Student: How does a small protein hold on to a surface that mixes exposed strand backbone, hydrophobic patches and charged side chains? The target is a VOC domain-containing protein from a Lentisphaeria bacterium, and the design is a 63-residue minibinder.

Target: MSFDHVAFQVSDMDSSISFYTQKLGFKLNFRSKNKEEQEEYAFLEYGNTRLELIQNLKEEYKKPEIKKPYCPHLCLEVENMKQSIGKLKKNNIHIIRGPLEIKDEETWVYFSDPDNNVLEYIRWYRKK

Starting binder: IEVHRAKDNPNVVFVELPSGLILMYIYDPEEESVEQQTLADPFKDEAEREAMKAEVLARLRAQ

Co-folded model of the target and the binder:
Amino acid sequence: MSFDHVAFQVSDMDSSISFYTQKLGFKLNFRSKNKEEQEEYAFLEYGNTRLELIQNLKEEYKKPEIKKPYCPHLCLEVENMKQSIGKLKKNNIHIIRGPLEIKDEETWVYFSDPDNNVLEYIRWYRKK
Amino acid sequence: IEVHRAKDNPNVVFVELPSGLILMYIYDPEEESVEQQTLADPFKDEAEREAMKAEVLARLRAQ
Repeated sequence: MSFDHVAFQVSDMDSSISFYTQKLGFKLNFRSKNKEEQEEYAFLEYGNTRLELIQNLKEEYKKPEIKKPYCPHLCLEVENMKQSIGKLKKNNIHIIRGPLEIKDEETWVYFSDPDNNVLEYIRWYRKK
Repeated sequence: IEVHRAKDNPNVVFVELPSGLILMYIYDPEEESVEQQTLADPFKDEAEREAMKAEVLARLRAQ
């Protein structure tokens, strides 16, 4: 058995695919509909990471409140935290909290997609 | 095929094929061109890809 993907619920598939591909550098693998479940879904990729987006077509999605400890979240490792935060700000992405740091160990930042799904950038100074 | 622009980013264009597969194209308003940016590739050759790009562009210009 192997890890395949995580999934986020979204309210508008067009907007979310645009957000992840145009602002966060994900690539769209494919997008389709599941008529039996009344859902629309898309598989996105970032390197070896797969993310599924799911929209329930039957009812409106009420996005969750973001609060500590900011879980669940999807985390991507970055090589340059300052540059990564700069791209978040340039794209007007909501930064929830950070950058945070544990001296000599790591720095990280929490941010959100349009539906309050939580993402994280992390940089490890000391690999564990 | 069905062609529509993403409301929040109108340069992002979605195309639903008769099969139900949905492709993403990026419209460049300065070049007046589109490029497919979906990894799944349902086309058998370059001619089909170019024909679809031309049809998508024509549909966008008609809007």

Tutor: It has to replace the water it displaces with suitable partners, here across a helix and the neighboring strand. All structures and outcomes come from computer prediction, so real binding may differ. Each variant is compared with the incumbent, the best design so far.

Student: Take L21Q+I22K+M24I. Binder L21 grazes target F30 and R31, I22 pairs backbones with target R31, and M24 rests on target T21 and L28.

Tutor: This is predicted to be severely damaging, with no reliable placement of the binder. Lysine may be repelled by target R31, but any of these mutations could be responsible.

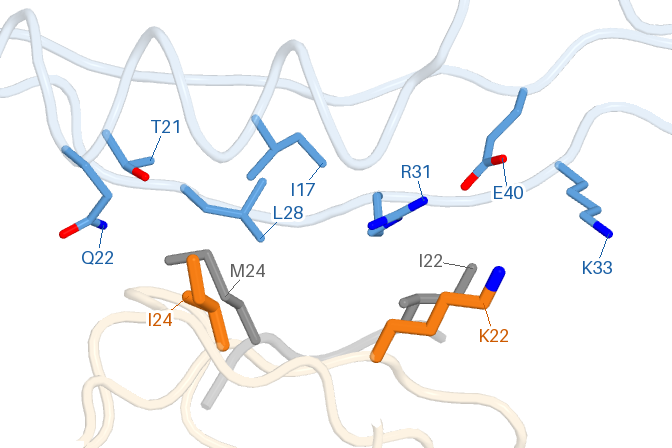
Binder I22K and M24I near target T21, L28 and R31, with old side chains gray, new ones orange and target residues blue, as in all close-ups. Here and below, any dashes link polar atoms that lie close in one sampled model; the text goes by what most predictions agree on, which may be fewer bonds.

Student: And A6K+N9D+L21Y+L39P? Binder A6 and N9 brush the target helix, L21 brushes its strand, and L39 packs on target K27 and N29 while bonding to L28's backbone.

Tutor: Binding is predicted to be far worse, and the arrangement is uncertain. Proline lacks an amide hydrogen, so it could disrupt that backbone pairing.

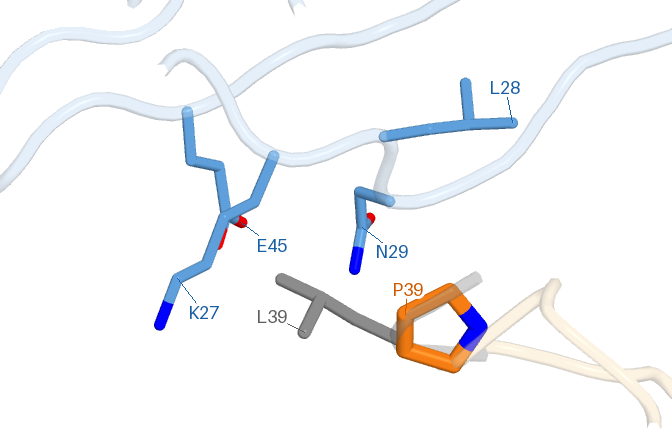
Binder L39P with target K27, L28 and N29.

Student: What about L21F+D45N? Binder L21 lies at the fringe of target F30 and R31; D45 has no lasting contact.

Tutor: The pair is predicted to be advantageous and becomes the incumbent. F21 only grazes target F30. Binder L39 and A40 gain packing, yet E16 loses its salt bridge to target K33, so the contacts offer no clear explanation.

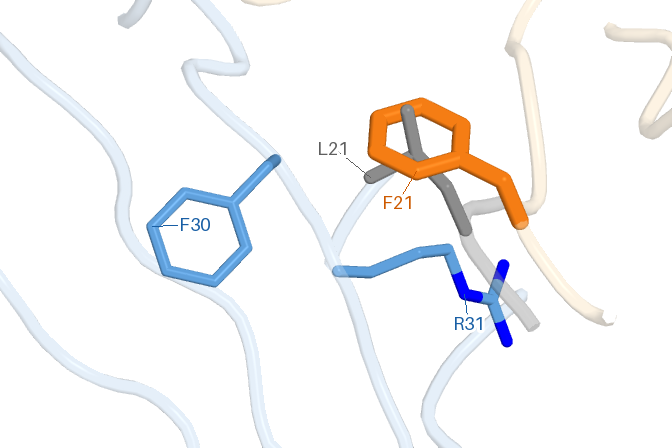
Binder L21F with target F30 and R31.

Student: Consider D8M+F14L+I26V+A40G. Binder D8 hydrogen-bonds to target S15, F14 covers target D14, I17 and R31, I26 skims target Q22, and A40 pairs with target N29.

Tutor: It is predicted to bind much worse, without a dependable pose. Removing a polar anchor, shrinking the ring and loosening the backbone with glycine could all contribute.

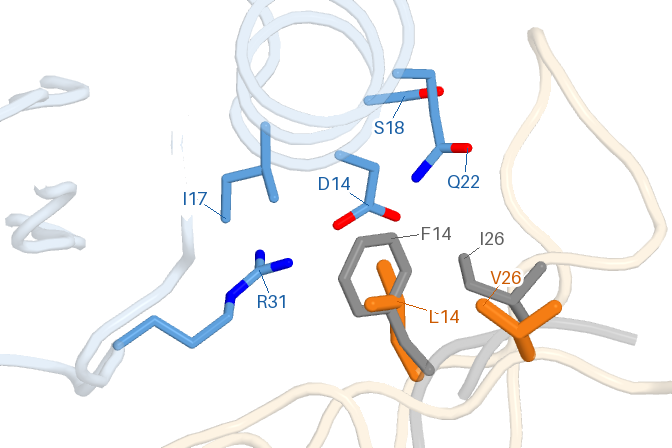
Binder F14L and I26V near target D14, I17, Q22 and R31.

Student: How does N9R+F21I+I26L+Q37H fare? The old residues touch lightly: binder N9 and I26 on target Q22, F21 on target F30, and Q37 on target Q22 and L28.

Tutor: Heavy damage is predicted. R9 packs on target S18 and Q22 but brings positive charge near target K23, while I21 loses touch with the target. Either may be costly.

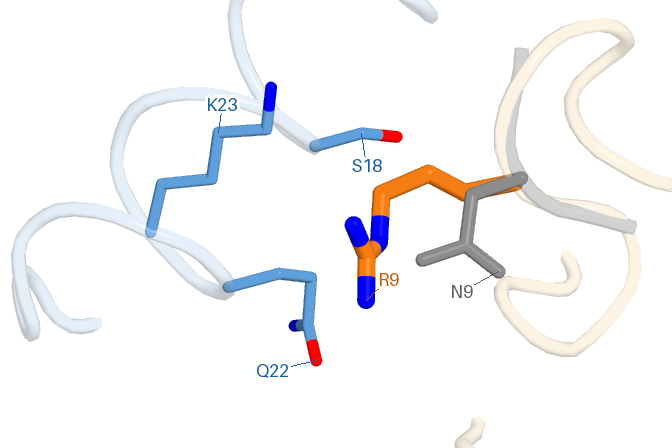
Binder N9R with target S18, Q22 and K23.

Student: Suppose V12E+F21Q+I22A+A40R. Binder V12 packs on target S18 and Q22, F21 grazes target F30, I22 leans on target R31, and A40 pairs with target N29.

Tutor: That is predicted to bind far worse, and no convincing complex emerges. Stripping hydrophobic surface from the binder's strands may hurt both fold and interface.

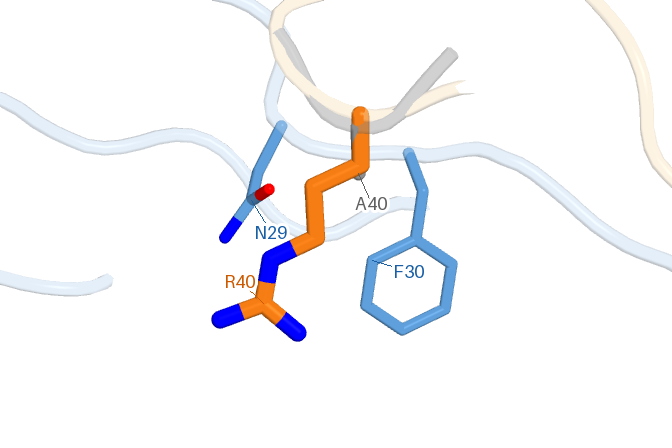
Binder A40R with target N29 and F30.

Student: What of G20D+I26L+L39I? Binder G20 has no stable contact, I26 skims target Q22, and L39 lies along target K27 to N29, pairing backbones.

Tutor: This variant is predicted to bind better and takes over as incumbent. D20 forms backbone hydrogen bonds with target S32 and K33 and a salt bridge with K35. I39 keeps leucine's contacts, F21 settles onto target F30, and E16 regains target K33. Longer strand pairing plausibly helps, though no mutation is isolated.

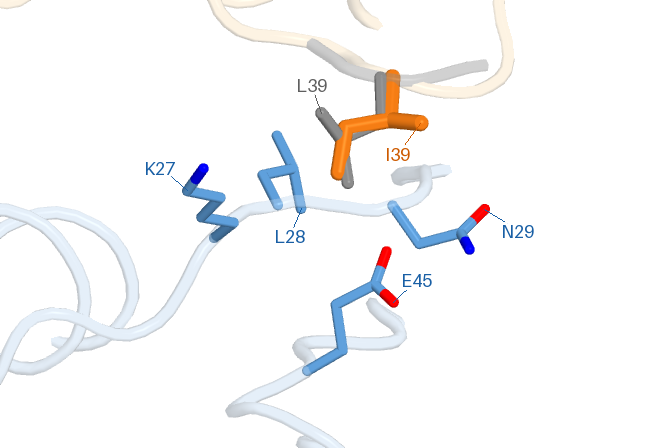
Binder L39I with target K27, L28 and N29.

Student: Then F21M+L26F? Binder F21 now packs on target F30, and L26 just reaches target Q22.

Tutor: They are predicted to be very damaging. M21 merely brushes target R31 and S32, F26 adds little, and binder D20 loses its backbone bond to target K33. The flat ring at 21 may help hold the strand in place.

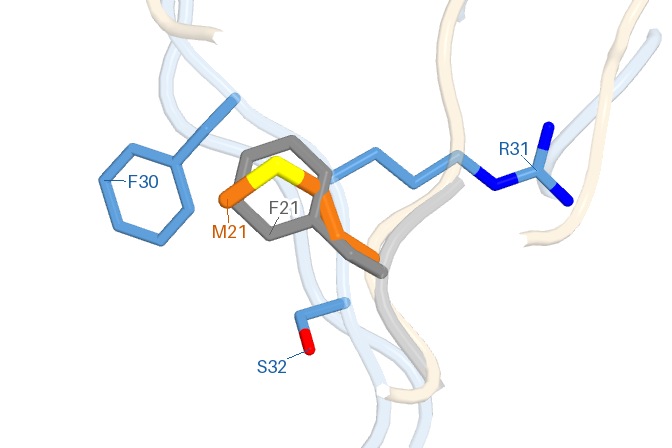
Binder F21M with target F30, R31 and S32.

Student: Take V12L+E16D+D20G. Binder V12 packs on target Q22, while E16 and D20 form salt bridges with target K33 and K35, respectively.

Tutor: Worse binding is predicted. L12 adds packing on target S18, and D16 keeps its bridge. G20 retains the backbone bonds but loses the packing and salt bridge, so a side chain there may matter.

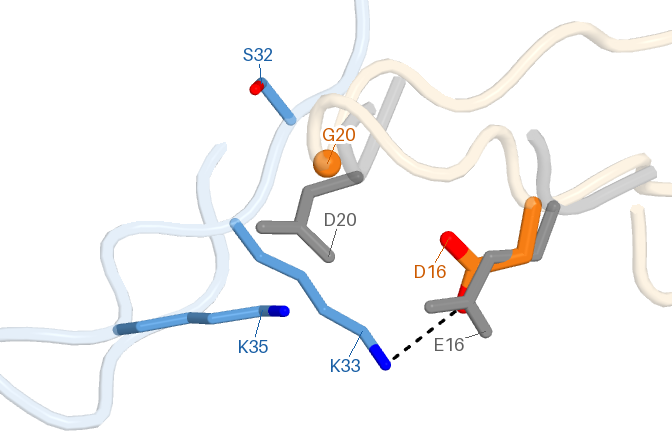
Binder D20G and E16D with target S32, K33 and K35.

Student: And L26I+Q37T? Binder L26 and Q37 only skim target Q22 and L28, respectively.

Tutor: The combination is predicted to be damaging. Those light contacts persist, but distant binder D20 loses its backbone bonds to target S32 and K33. The local contacts do not explain why.

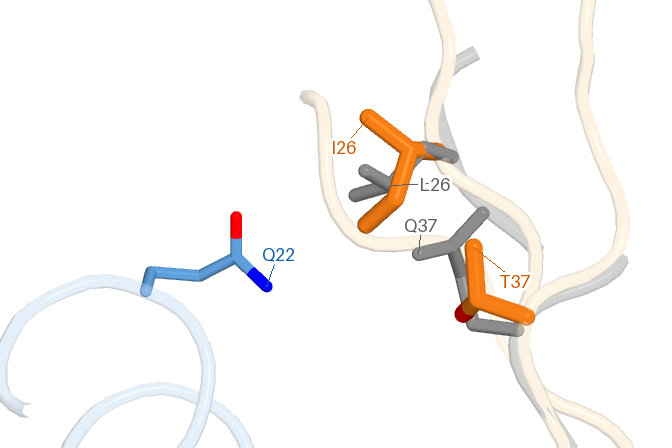
Binder L26I and Q37T with target Q22.

Student: Consider N9D+E32D+Q36S+A40S. Binder N9 grazes target Q22, E32 and Q36 make no steady contact, and A40 pairs and packs with target N29.

Tutor: This set is predicted to be advantageous, so it is the new incumbent. S40 adds a hydrogen bond to target N29, as suits a small hydroxyl beside an amide, and binder I22 gains packing on target S32. D9 stays peripheral, and D32 and S36 stay clear. Which mutation matters is unresolved.

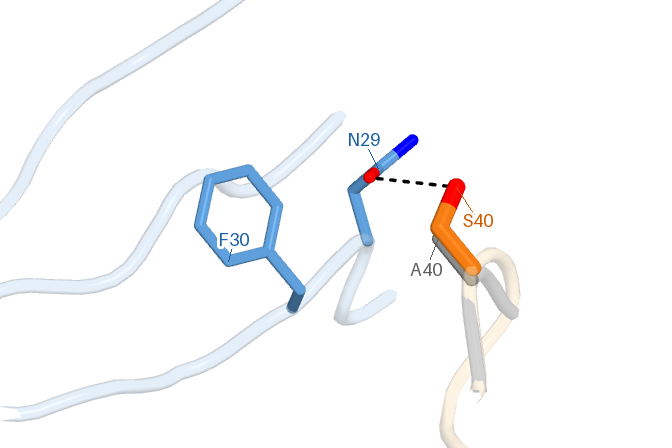
Binder A40S with target N29 and F30.

Student: What about A6S+F14R? Binder A6 brushes target S18, and F14 packs on target D14 and I17.

Tutor: It is predicted to bind far worse. S6 loses contact. R14 forms a salt bridge with target D14, but gives up the packing on I17 and approaches the like-charged target R31, which probably outweighs the bridge.

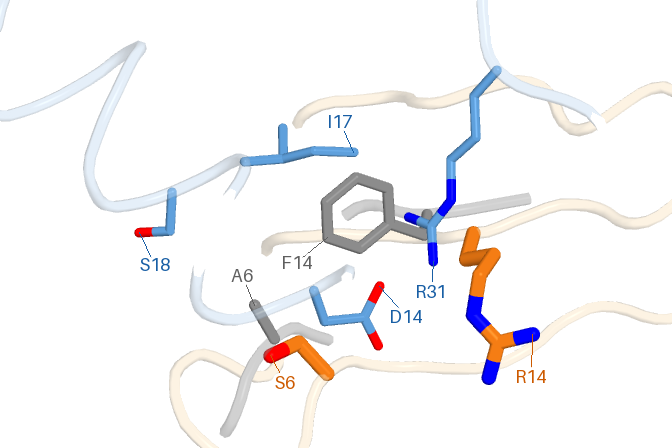
Binder F14R and A6S near target D14, I17, S18 and R31.

Student: How about A6L+K7A+D9V+F14Y? Binder A6 and D9 graze the target helix, K7 has no steady partner, and F14 covers target D14 and I17.

Tutor: Severe damage is predicted, with no trustworthy pose. Tyrosine's hydroxyl may fit poorly there, though the altered loop is equally suspect.

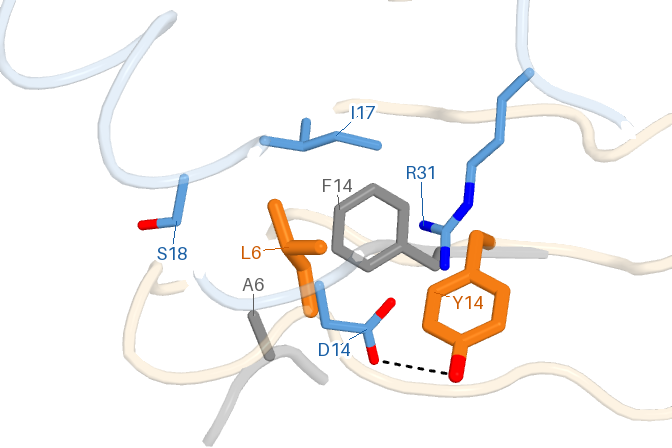
Binder F14Y and A6L near target D14, I17 and S18.

Student: Take D8E+D20N+F21Y+I39F. Binder D8 bonds to target S15, D20 bridges to target K35, F21 packs on target F30, and I39 on target L28 and N29.

Tutor: This one is predicted to bind worse. Y21 still packs on target F30, and N20 hydrogen-bonds to target K35. But E8 loses its bond, F39 shifts its packing to target K27, and binder S40 loses a bond to target N29. Larger loop residues may fit less precisely.

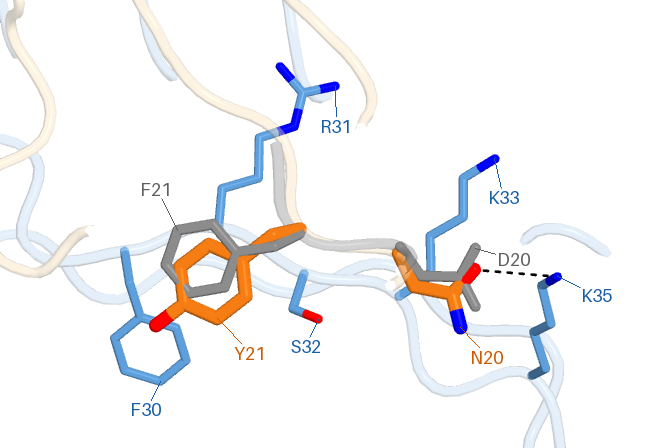
Binder D20N and F21Y near target F30, K33 and K35.

Student: And V12N+F14A+E16S+L26N? Binder V12 and L26 meet target Q22, F14 covers target D14 and I17, and E16 bridges to target K33.

Tutor: The variant is predicted to be damaging. N12 and A14 make only glancing contact, and S16 and N26 none that lasts. Lost packing and charge pairing probably add up, although the binder still docks without the ring.

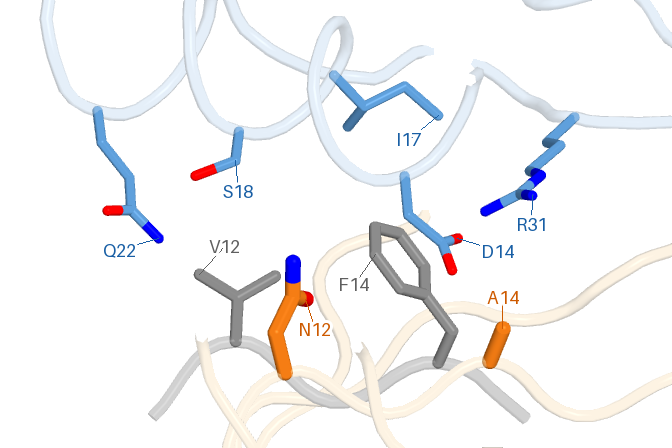
Binder F14A and V12N near target D14, I17, S18 and Q22.

Student: Suppose K7R+F14L+I22K. Binder K7 has no lasting contact, F14 rests on target D14 and I17, and I22 lies along target R31 to K33.

Tutor: Much worse binding is predicted, and the placement is unreliable. Lysine at 22 would sit among positive target residues, but its effect cannot be separated from losing the ring.

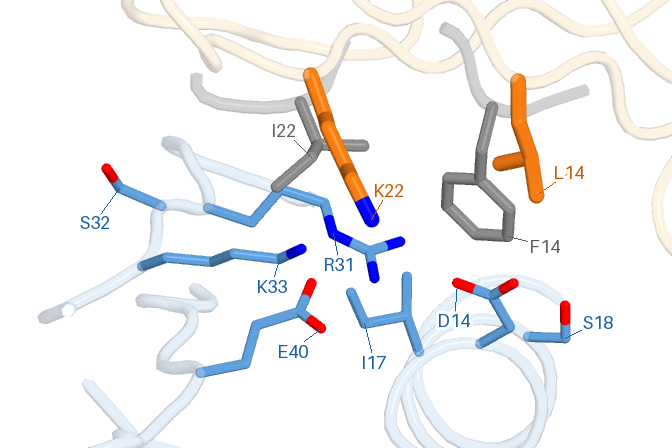
Binder I22K and F14L near target D14, I17, R31 and K33.

Student: What of F14L+F21Y+I39V? Binder F14 packs on target D14 and I17, F21 on target F30, and I39 on target L28 and N29.

Tutor: These are predicted to be highly damaging, leaving no credible pose. Every variant with F14L shares that result, which suggests a poor shape match, though it always comes with other mutations.

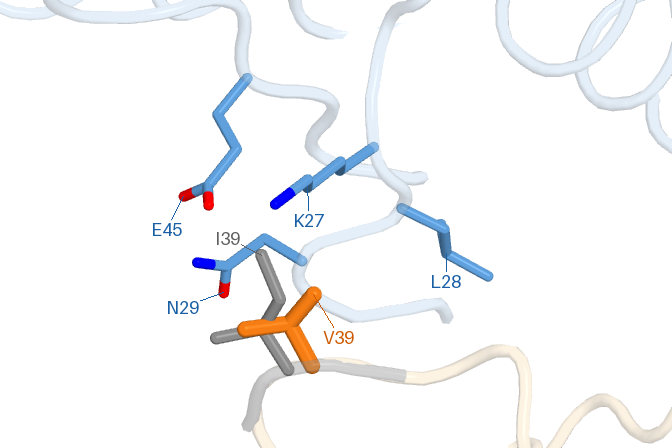
Binder I39V with target K27, L28 and N29.

Student: Consider D20N+S40N. Binder D20 bridges to target K35, and S40 hydrogen-bonds to target N29.

Tutor: The pair is predicted to be tolerated, with essentially no change, and the incumbent stays. Both of those interactions go, but backbone bonds and packing remain at each position. These seem to matter more than the exposed side-chain bonds.

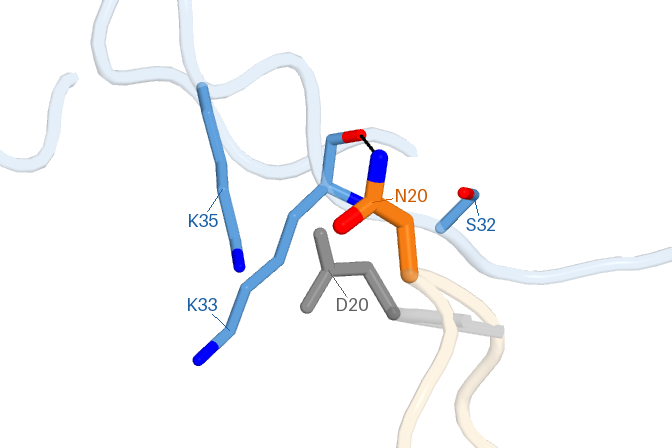
Binder D20N with target S32, K33 and K35.

Student: And H4F+A6E+Q37N? Binder H4 hydrogen-bonds to target D14, A6 grazes target S18, and Q37 grazes target L28.

Tutor: It is predicted to bind far worse. F4 only packs on target D14, and N37 changes little. E6 bonds to target S15 and S18, but binder D8 loses S15 and D20 loses its backbone bond to target K33. Crowding the acidic target D14 with glutamate while removing its histidine partner may be the cost.

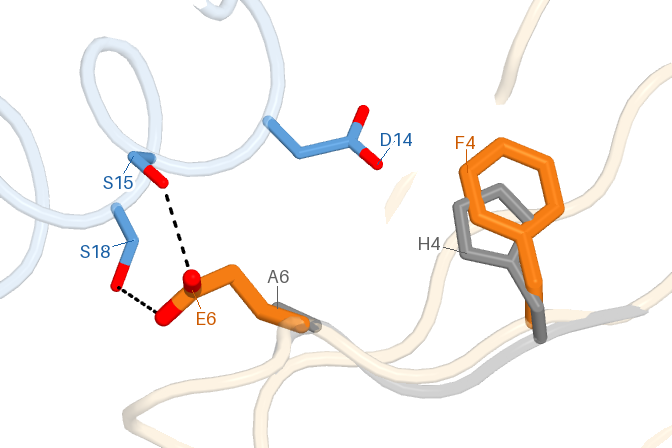
Binder A6E and H4F with target D14, S15 and S18.

Student: Which design is best overall?

Tutor: The incumbent carrying N9D+G20D+L21F+I26L+E32D+Q36S+L39I+A40S+D45N. It is predicted to bind far better than the start, with a confidently modelled interface.

Final binder: IEVHRAKDDPNVVFVELPSDFILMYLYDPEEDSVESQTISDPFKNEAEREAMKAEVLARLRAQ

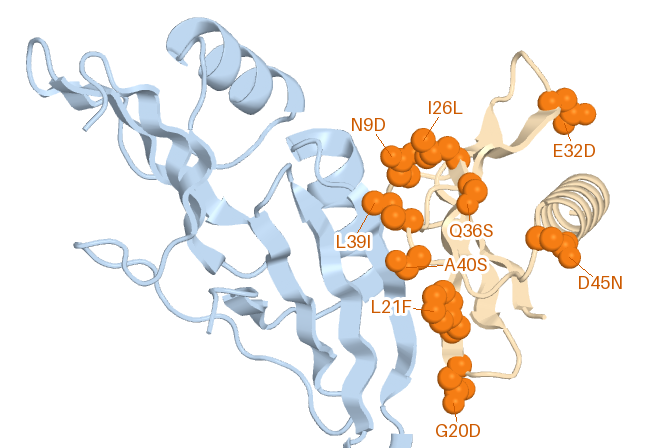
The whole final complex, with the target pale blue, the binder pale orange and side chains that differ from the start as orange spheres.

Student: So what does this target want from a binder?

Tutor: The predictions favor backbone pairing along its strand: binder 39 and 40 with target L28 and N29, and binder 20 and 22 with target R31 to K33. Around that, they favor phenylalanine at binder 14 over target D14 and I17, an aromatic ring at 21 against target F30, and hydrophobic side chains like V12, I22, M24 and I39. Polar partners complete the fit: binder H4 for target D14, D8 for target S15, E16 for target K33, aspartate or asparagine at 20, and serine or asparagine at 40.

Most mutations come in groups, so the warnings are inferences. The predictions disfavor positive charge at binder 9, 14 or 22, near the target's lysines and arginine, as well as proline at 39, replacing F14, and new contacts that displace established hydrogen bonds.